# Side-chain swaps in a minibinder for AF_0947

The target is the putative RNase AF_0947 from Archaeoglobus fulgidus.

Target sequence: MRRRRYLEKLEWVEREINFATEHAMSDEVRKRAVLYSIMTAVEVVMDIVAMLVKDLGKQVEDDYTNISKLLEECVIEESEAELLRRYNGLRNAIAHHYNHLDLSKVERALTQLDELYEVAVKLVKTADKLAG

Starting binder sequence: SIRGKIKYDLLFVQVKFDSLAKNFPPEKAREYEKEFNGLVSDLKAKVAAAGNDDEMEEELADFNAKMKAFFDRLEAAA

In silico complex, binder last:
């Protein structure tokens, strides 16, 4: 059951990343849809991070603290922690500061979604190893 | 892009298979792994032979249907 929940979240991340990369931000409707998909993908990745922190026997806290806990436990490397922090910052900007959103950061983020997905895959593999 | 979708789908199904395979004795897991690898190899060959993106999309859809049926069998057998 816990394995199934990790796999369902990973599948959800994949669907949102595919949507975000399939559509140009050529008009306001497509821009909002792409931004929503990025925000959702990152939210689900942060859920996976929190689930893994809990499965390691650690207290679940805010997303940035949870990322740091995975780094401290050597689950992820420094570059992967920096990637997760950048995407979490973008998610927060989309959710809370839309009127001031820097679209150049969004476009750069779209180019790195492969790396985000690969980190999510690594986390799910780690969780699966813990479950035996 | 269709090539990106194929990449992500192949990564996902590998993770799911590795997780499901743990539910079986080694001998049975090896039998299932052979079948899984066959499905993956078949998709890769068909994608390499495809003449356009529409053909690749059709092959990916067929692959995903077969893979779902395969995973459903493994989940039922677990």
């Amino acid at each position: 059951m816990r394995r199934r929940r990790y796999l369902e979240k990973l599948e959800w991340v994949e669907r949102e990343i595919n949507f975000a990369t399939e559509h140009a931000m050529s008009d306001e409707v497509r821009k909002r849809a792409v931004l929503y998909s990025i925000m959702t993908a990152v939210e689900v990745v942060m859920d996976i991070v929190a689930m893994l922190v809990k499965d390691l026997g650690k207290q679940v806290e805010d997303d940035y603290t949870n990322i740091s806990k995975l780094l401290e436990e050597c689950v992820i490397e420094e570059s992967e922690a920096e990637l997760l922090r950048r995407y979490n910052g973008l998610r927060n900007a989309i959710a809370h500061h839309y009127n001031h959103l820097d679209l150049s950061k969004v476009e750069r983020a779209l180019t790195q979604l492969d790396e985000l997905y690969e980190v999510a895959v690594k986390l799910v593999k780690t969780a699966d190893k813990l479950a035996g | 892009s269709i090539r990106g979708k194929i990449k992500y789908d192949l990564l996902f199904v590998q993770v799911k298979f590795d997780s499901l395979a743990k539910n079986f004795p080694p001998e049975k897991a090896r039998e299932y792994e052979k079948e899984f690898n066959g499905l993956v190899s078949d998709l890769k060959a068909k994608v390499a032979a495809a003449g356009n993106d529409d053909e690749m999309e059709e092959e990916l859809a067929d692959f995903n249907a077969k893979m779902k049926a395969f995973f459903d069998r493994l989940e039922a057998a677990a």

Every structure and every verdict on binding here comes from prediction, not measurement.

## Trial 1: Lys5 to Glu, Asp18 to Arg, Lys22 to Arg

Q: With the starting binder as the template, what do these swaps do?

A: They bring a large predicted loss, and no reliable placement emerges. In the template, Lys5 and Lys22 form salt bridges with target Glu22 and Asp128, while Asp18 has no steady partner. A glutamate facing target Glu22 could be repelled, though that swap is not isolated.

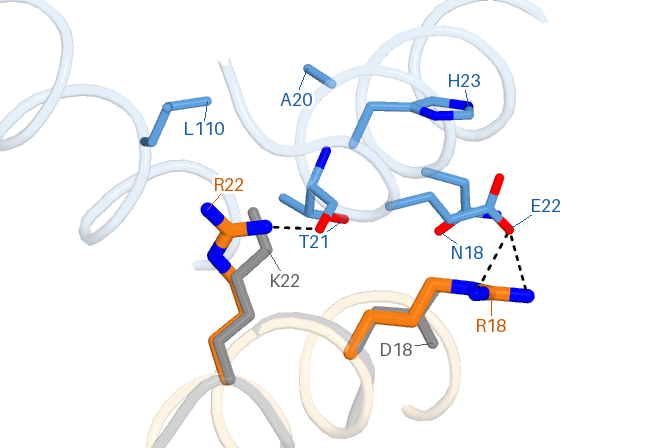
Lys22 to Arg and Asp18 to Arg, with old side chains gray, new ones orange, and target residues including Asn18, Thr21 and Glu22 blue. Only one of the repeated predictions is pictured each time, with dashes for its possible hydrogen bonds; the text follows the consensus of the predictions, so the two can differ.

## Trial 2: Lys7 to Tyr, Tyr8 to Arg, Val15 to Ala

Q: What if a charge and a ring trade places while valine shrinks?

A: The modelled interaction gets much weaker, with no settled pose. The template's Lys7 pairs with target Asp114, its Tyr8 lies against target Glu14, Ile17, Asp114 and Tyr117, and its Val15 meets target Leu10 and Lys125. Disturbing any of these could be responsible.

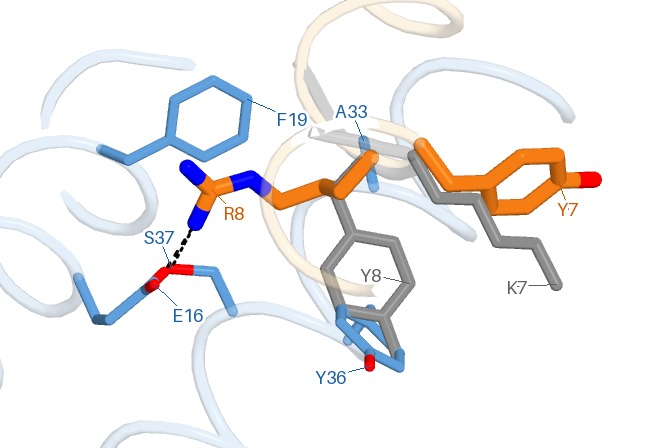
Tyr8 to Arg and Lys7 to Tyr, overlaid near target Glu16, Phe19 and Tyr36.

## Trial 3: Tyr32 to Ile, Phe36 to Tyr, Ser41 to Arg

Q: How do swaps in the binder's second helix fare?

A: This is a poorer predicted binder. None of these positions steadily touches the target before or after, and binder Lys5 and Val15 even gain packing, so the contacts do not explain the result.

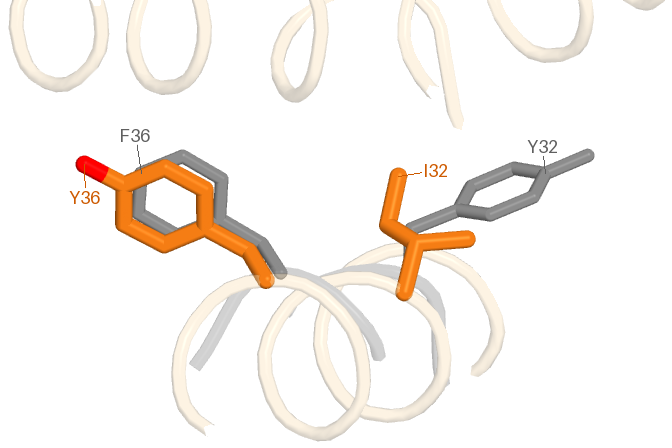
Tyr32 to Ile and Phe36 to Tyr, with no target residue close enough to draw.

## Trial 4: Lys5 to Thr

Q: Suppose this lysine becomes a short, neutral threonine?

A: The predicted loss is large. The salt bridge to target Glu22 is no longer possible and the binder's position becomes uncertain, suggesting that the starting interface leans on this lysine.

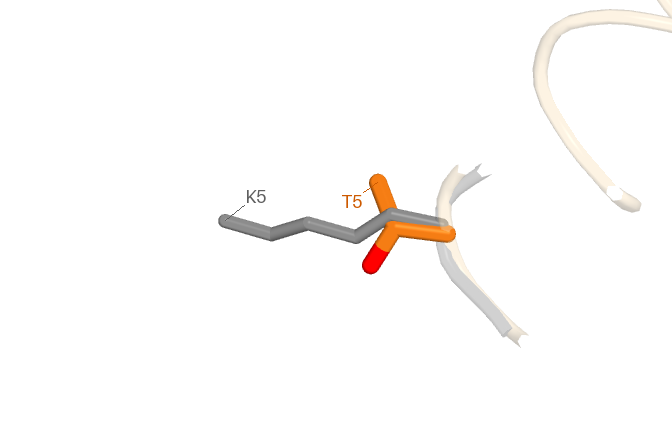
Lys5 to Thr on the overlaid binders.

## Trial 5: Lys5 to Thr, Tyr8 to Arg, Leu20 to Met

Q: What happens when Thr5 comes with Arg8 and Met20?

A: The result is expected to be a far stronger binder and becomes the template. Where Tyr8 hydrogen-bonds to target Asp114, Arg8 forms a salt bridge. It also hydrogen-bonds to target Asn18 and Thr21, while still resting against Glu14, Ile17 and Tyr117. Arginine's long stem and charged tip seem well suited to this mixed patch.

Binder Thr5 touches target Asn18 and hydrogen-bonds to Glu22, and binder Glu75 gains a salt bridge to target Arg4. Met20, like the leucine it replaces, has no steady partner. Thr5 and Arg8 each appear in an earlier loss, so the credit belongs to the combination.

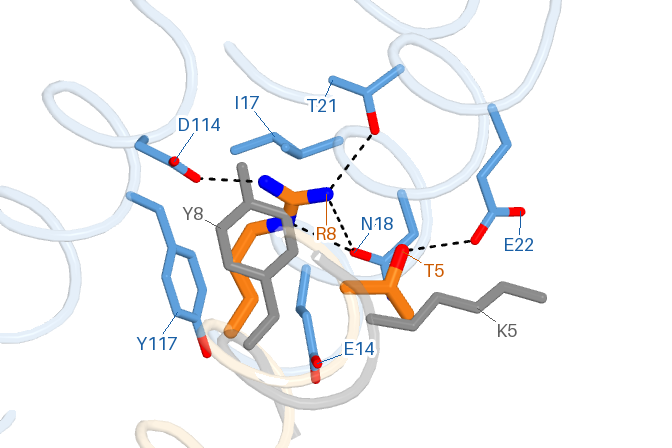
Tyr8 to Arg and Lys5 to Thr, with target Asn18, Thr21, Glu22, Asp114 and Tyr117.

## Trial 6: Asp9 to Leu

Q: What comes of trading this acid for a hydrophobic residue?

A: A predicted gain, and Leu9 joins the template. Binder Asp9 sits near target Glu14, negative beside negative. Leucine keeps the backbone hydrogen bond to that glutamate and removes the like charge, so relief of repulsion is the likely reason.

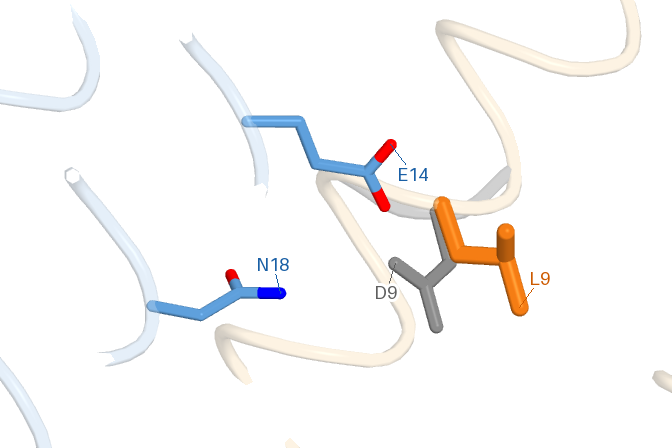
Asp9 to Leu beside target Glu14 and Asn18.

## Trial 7: Arg3 to Leu, Thr5 to Gln, Met56 to Lys

Q: How does the template respond to these swaps in its first and third helices?

A: Predicted binding is about the same, and the template stays. Gln5 rests against target Asn18 as threonine does, and binder positions 3 and 56 make no lasting target contact in either form.

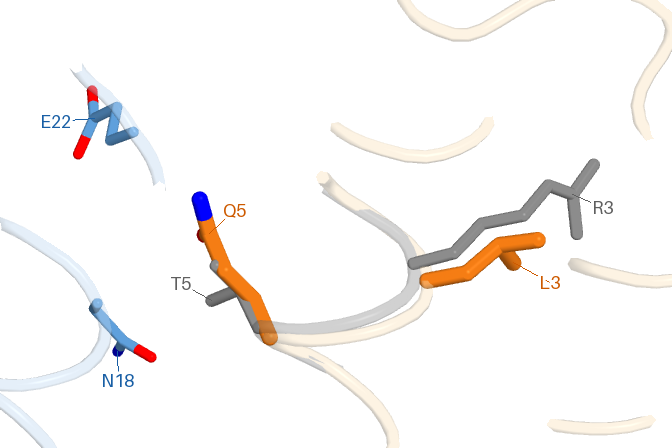
Thr5 to Gln and Arg3 to Leu, with target Asn18 and Glu22.

## Trial 8: Lys7 to Arg, Val15 to Tyr, Lys16 to Trp

Q: What if all three side chains grow?

A: The design is a much poorer predicted binder, without a dependable pose. The template's Val15 lies against target Leu10 and Lys125, and its Lys16 against Leu7. Large rings may crowd that surface, although the swap opposite target Asp114, Lys7 to Arg, could also contribute.

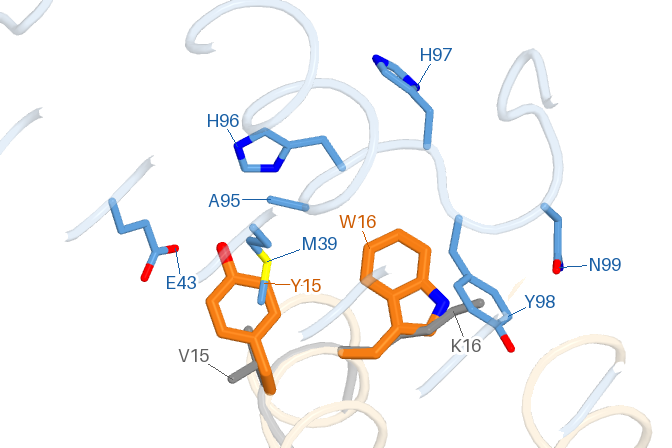
Val15 to Tyr and Lys16 to Trp, overlaid near target Met39, Glu43 and Tyr98.

## Trial 9: Thr5 to Gln

Q: What does glutamine do by itself?

A: The modelled interaction is essentially unchanged, so Thr5 remains. Gln5 only grazes target Glu14, Asn18 and Glu22. Binder Ser1 gains a backbone hydrogen bond to target Glu22 while Leu9 loses its own to Glu14, perhaps an even trade.

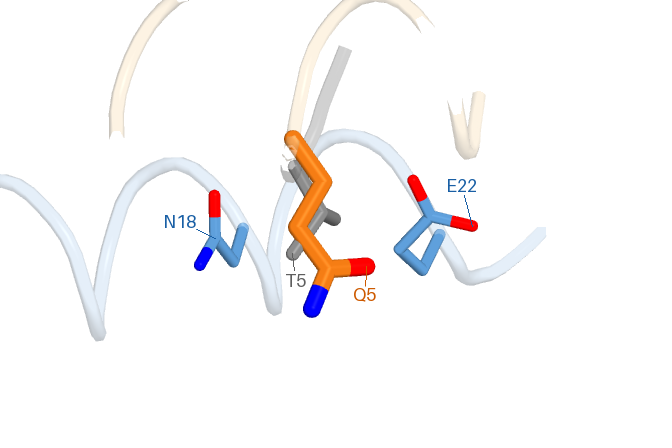
Thr5 to Gln beside target Asn18 and Glu22.

## Trial 10: Lys7 to Tyr

Q: And tyrosine alone at binder position 7?

A: It is expected to give a far weaker binder. No convincing complex emerges, which suggests that this particular template depends on Lys7, the salt-bridge partner of target Asp114, or cannot accommodate tyrosine there.

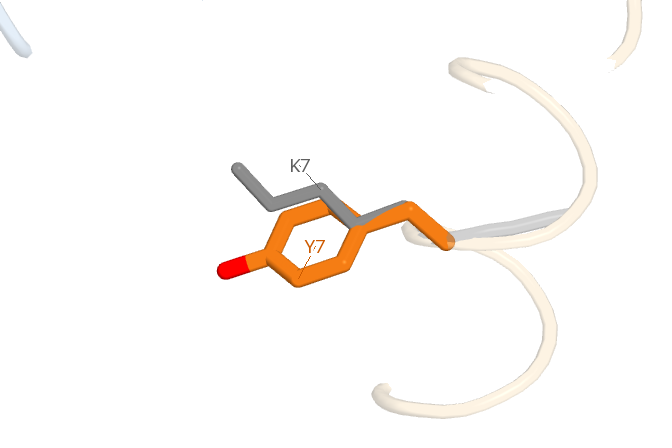
Lys7 to Tyr on the overlaid binders.

## Trial 11: Arg8 to Asn, Lys16 to Phe, Ser19 to Lys

Q: What follows from rearranging the first helix's positive charges this way?

A: A large predicted loss follows, with the pose unresolved. Asparagine cannot reproduce Arg8's salt bridge to target Asp114 and is probably too short for its other contacts. The binder's partners for target Leu7 and Asp128 change too, so the cause is not isolated.

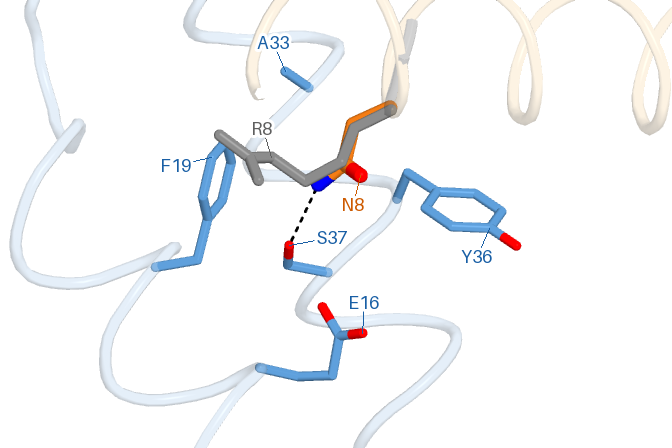
Arg8 to Asn, overlaid near target Glu16, Phe19 and Tyr36.

## Trial 12: Thr5 to Gln, Ile6 to Val, Lys7 to His

Q: How do three adjacent swaps play out?

A: Predicted binding holds about level, and the template is kept. His7 gives up the salt bridge but touches target Asp114 and hydrogen-bonds to Glu118, while Gln5 hydrogen-bonds to target Glu22. These contacts may compensate. Binder Val6 has no steady partner.

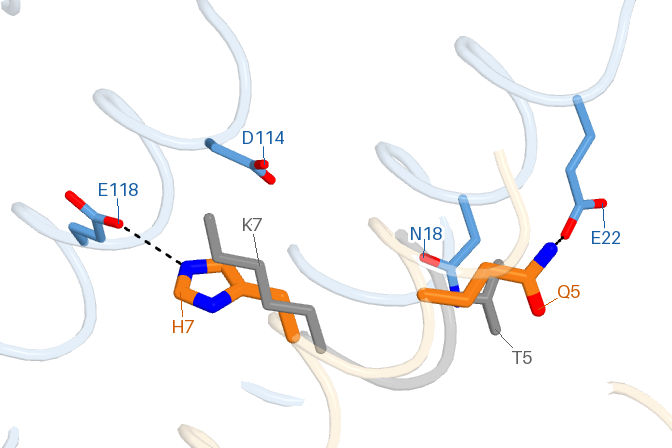
Thr5 to Gln and Lys7 to His, with target Asn18, Glu22, Asp114 and Glu118.

## Trial 13: Ser1 to Gln, Phe12 to Asn, Lys16 to Ile

Q: What do two amides and an isoleucine bring?

A: The modelled interaction gets far weaker. Binder Phe12 covers target Leu7, Leu10 and Glu11, whereas Asn12 offers just a hydrogen bond to Glu14. Ile16 still meets target Leu7 and Gln1 gains packing against target Thr21 and Glu22, so the missing ring is the likeliest cause, though it is not tested alone.

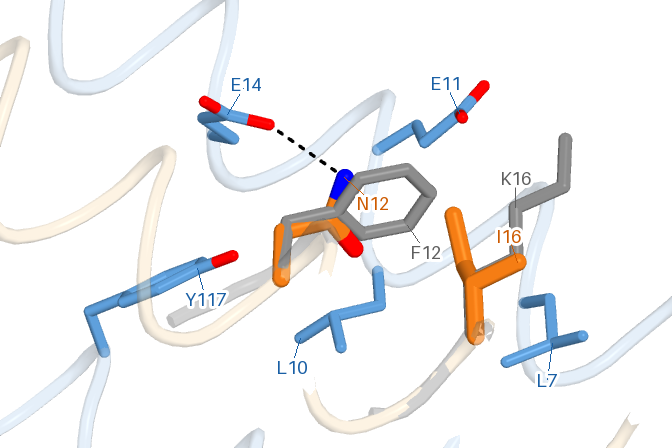
Phe12 to Asn and Lys16 to Ile, with target Leu7, Leu10, Glu11 and Glu14.

## Trial 14: Lys7 to Tyr, Leu9 to Arg, Val15 to Ala

Q: Where does Tyr7 lead alongside Arg9 and Ala15?

A: To a better predicted binder, which becomes the template. Arg9 forms salt bridges with target Glu11 and Glu14. Tyr7 leans on target Asp114 and hydrogen-bonds to Glu118, while Ala15 merely brushes target Leu7 and Leu10. The new salt bridges may explain why tyrosine is now tolerated, but the swaps arrive together.

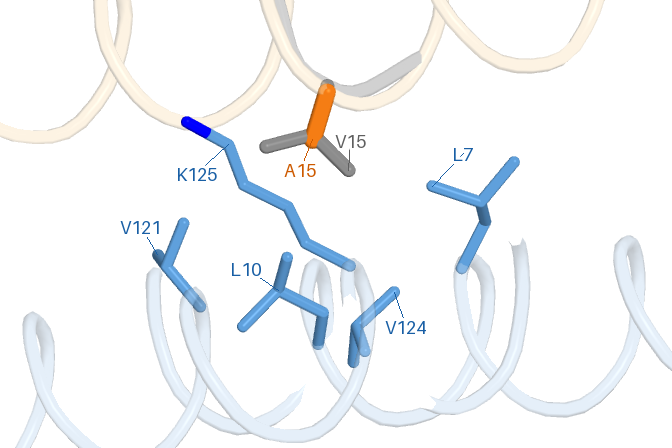
Val15 to Ala, with target Leu7, Leu10, Val121, Val124 and Lys125.

## Trial 15: Thr5 to Tyr, Leu11 to Met, Lys16 to Trp

Q: What is the effect of two aromatic rings and a methionine?

A: There is a predicted loss, and the swaps are dropped. Yet each adds packing: Tyr5 against target Glu22, Met11 against target Glu118 and Val121, and Trp16 against target Arg4. Binder Phe12 loses touch with target Leu7, hinting that the added bulk disturbs a more useful contact.

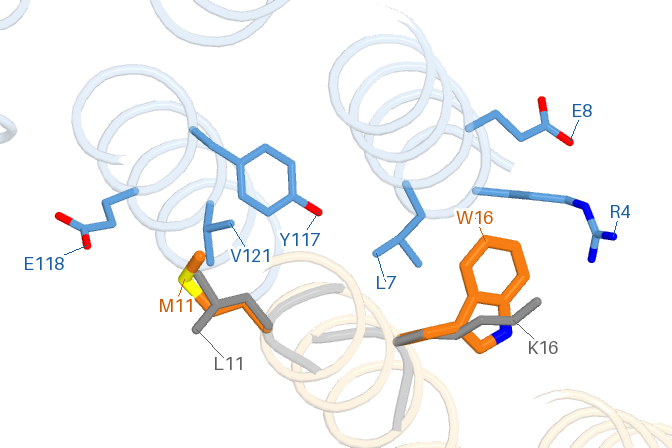
Leu11 to Met and Lys16 to Trp, with target Arg4, Leu7, Tyr117, Glu118 and Val121.

## Trial 16: Tyr7 to Lys

Q: What if binder position 7 returns to lysine?

A: Predicted binding hardly moves, so the template keeps Tyr7. Lysine forms a salt bridge with target Glu118 in place of tyrosine's hydrogen bond. The gain in trial 14 therefore seems to come from Arg9, Ala15 or both.

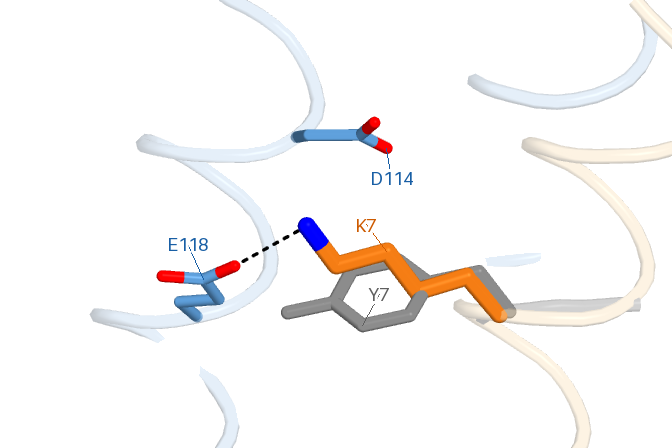
Tyr7 to Lys beside target Asp114 and Glu118.

## Trial 17: Ile2 to Asn, Arg9 to Lys, Phe12 to Met

Q: Suppose position 2 turns polar while 9 stays positive and 12 stays hydrophobic?

A: This is expected to be a much weaker binder, with no trustworthy pose. Binder Ile2 has no steady target contact, so suspicion falls on the others. Lysine may span target Glu11 and Glu14 less well than arginine, and methionine may cover target Leu7 and Leu10 less well than a ring.

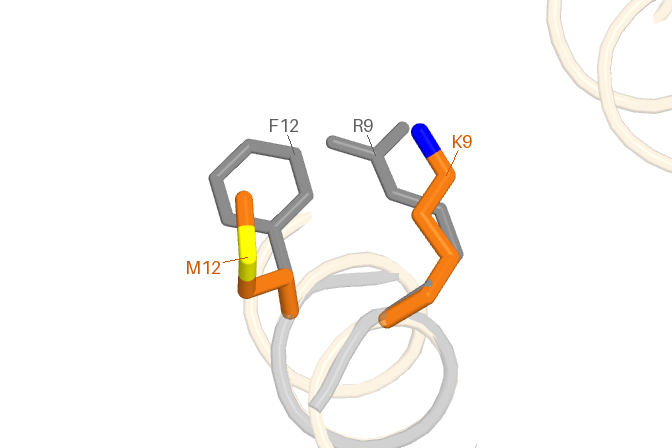
Phe12 to Met and Arg9 to Lys on the overlaid binders.

## The resulting design

The best design is the template from trial 14, carrying Thr5, Tyr7, Arg8, Arg9, Ala15 and Met20. It is a far better predicted binder than the start, with a confidently modelled interface.

Final binder sequence: SIRGTIYRRLLFVQAKFDSMAKNFPPEKAREYEKEFNGLVSDLKAKVAAAGNDDEMEEELADFNAKMKAFFDRLEAAA

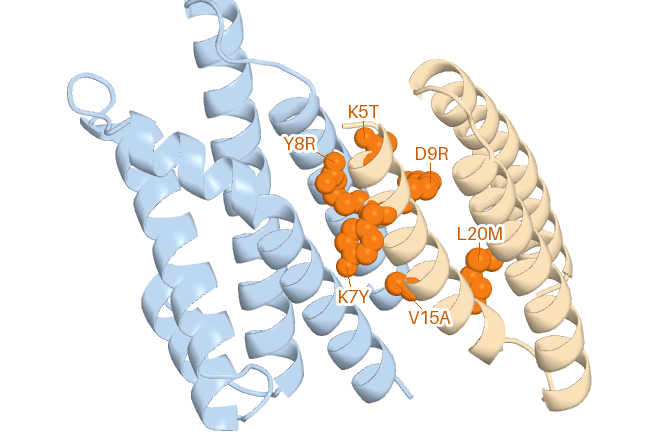
The whole final complex, with the target pale blue, the binder pale orange, and side chains that differ from the start as orange spheres.

## What this target wants from a binder

The predictions favor a helix that offers positive charge to the target's acids and hydrophobic cover to its leucines. In the best design, binder Arg8 reaches target Asp114, Asn18 and Thr21, and Arg9 pairs with target Glu11 and Glu14. An aromatic Phe12 covers target Leu7 and Leu10, flanked by Leu11 on target Tyr117 and Lys16 on target Leu7. Farther along, binder Ser19 and Lys22 supply polar contacts to target Asp128, and binder Glu75 pairs with target Arg4.

Binder positions 5 and 7 suit hydrogen-bonding or positive side chains, the first facing target Asn18 and Glu22, the second Asp114 and Glu118. Both depend on context: Thr5 and Tyr7 each cause a large predicted loss as single swaps, yet belong to the best combination.

The predictions argue against an acid at binder position 9. More tentatively, since these swaps come in groups, they also disfavor an acid at 5, a short side chain at 8, removal of the ring at 12, and bulky aromatics at 15 or 16.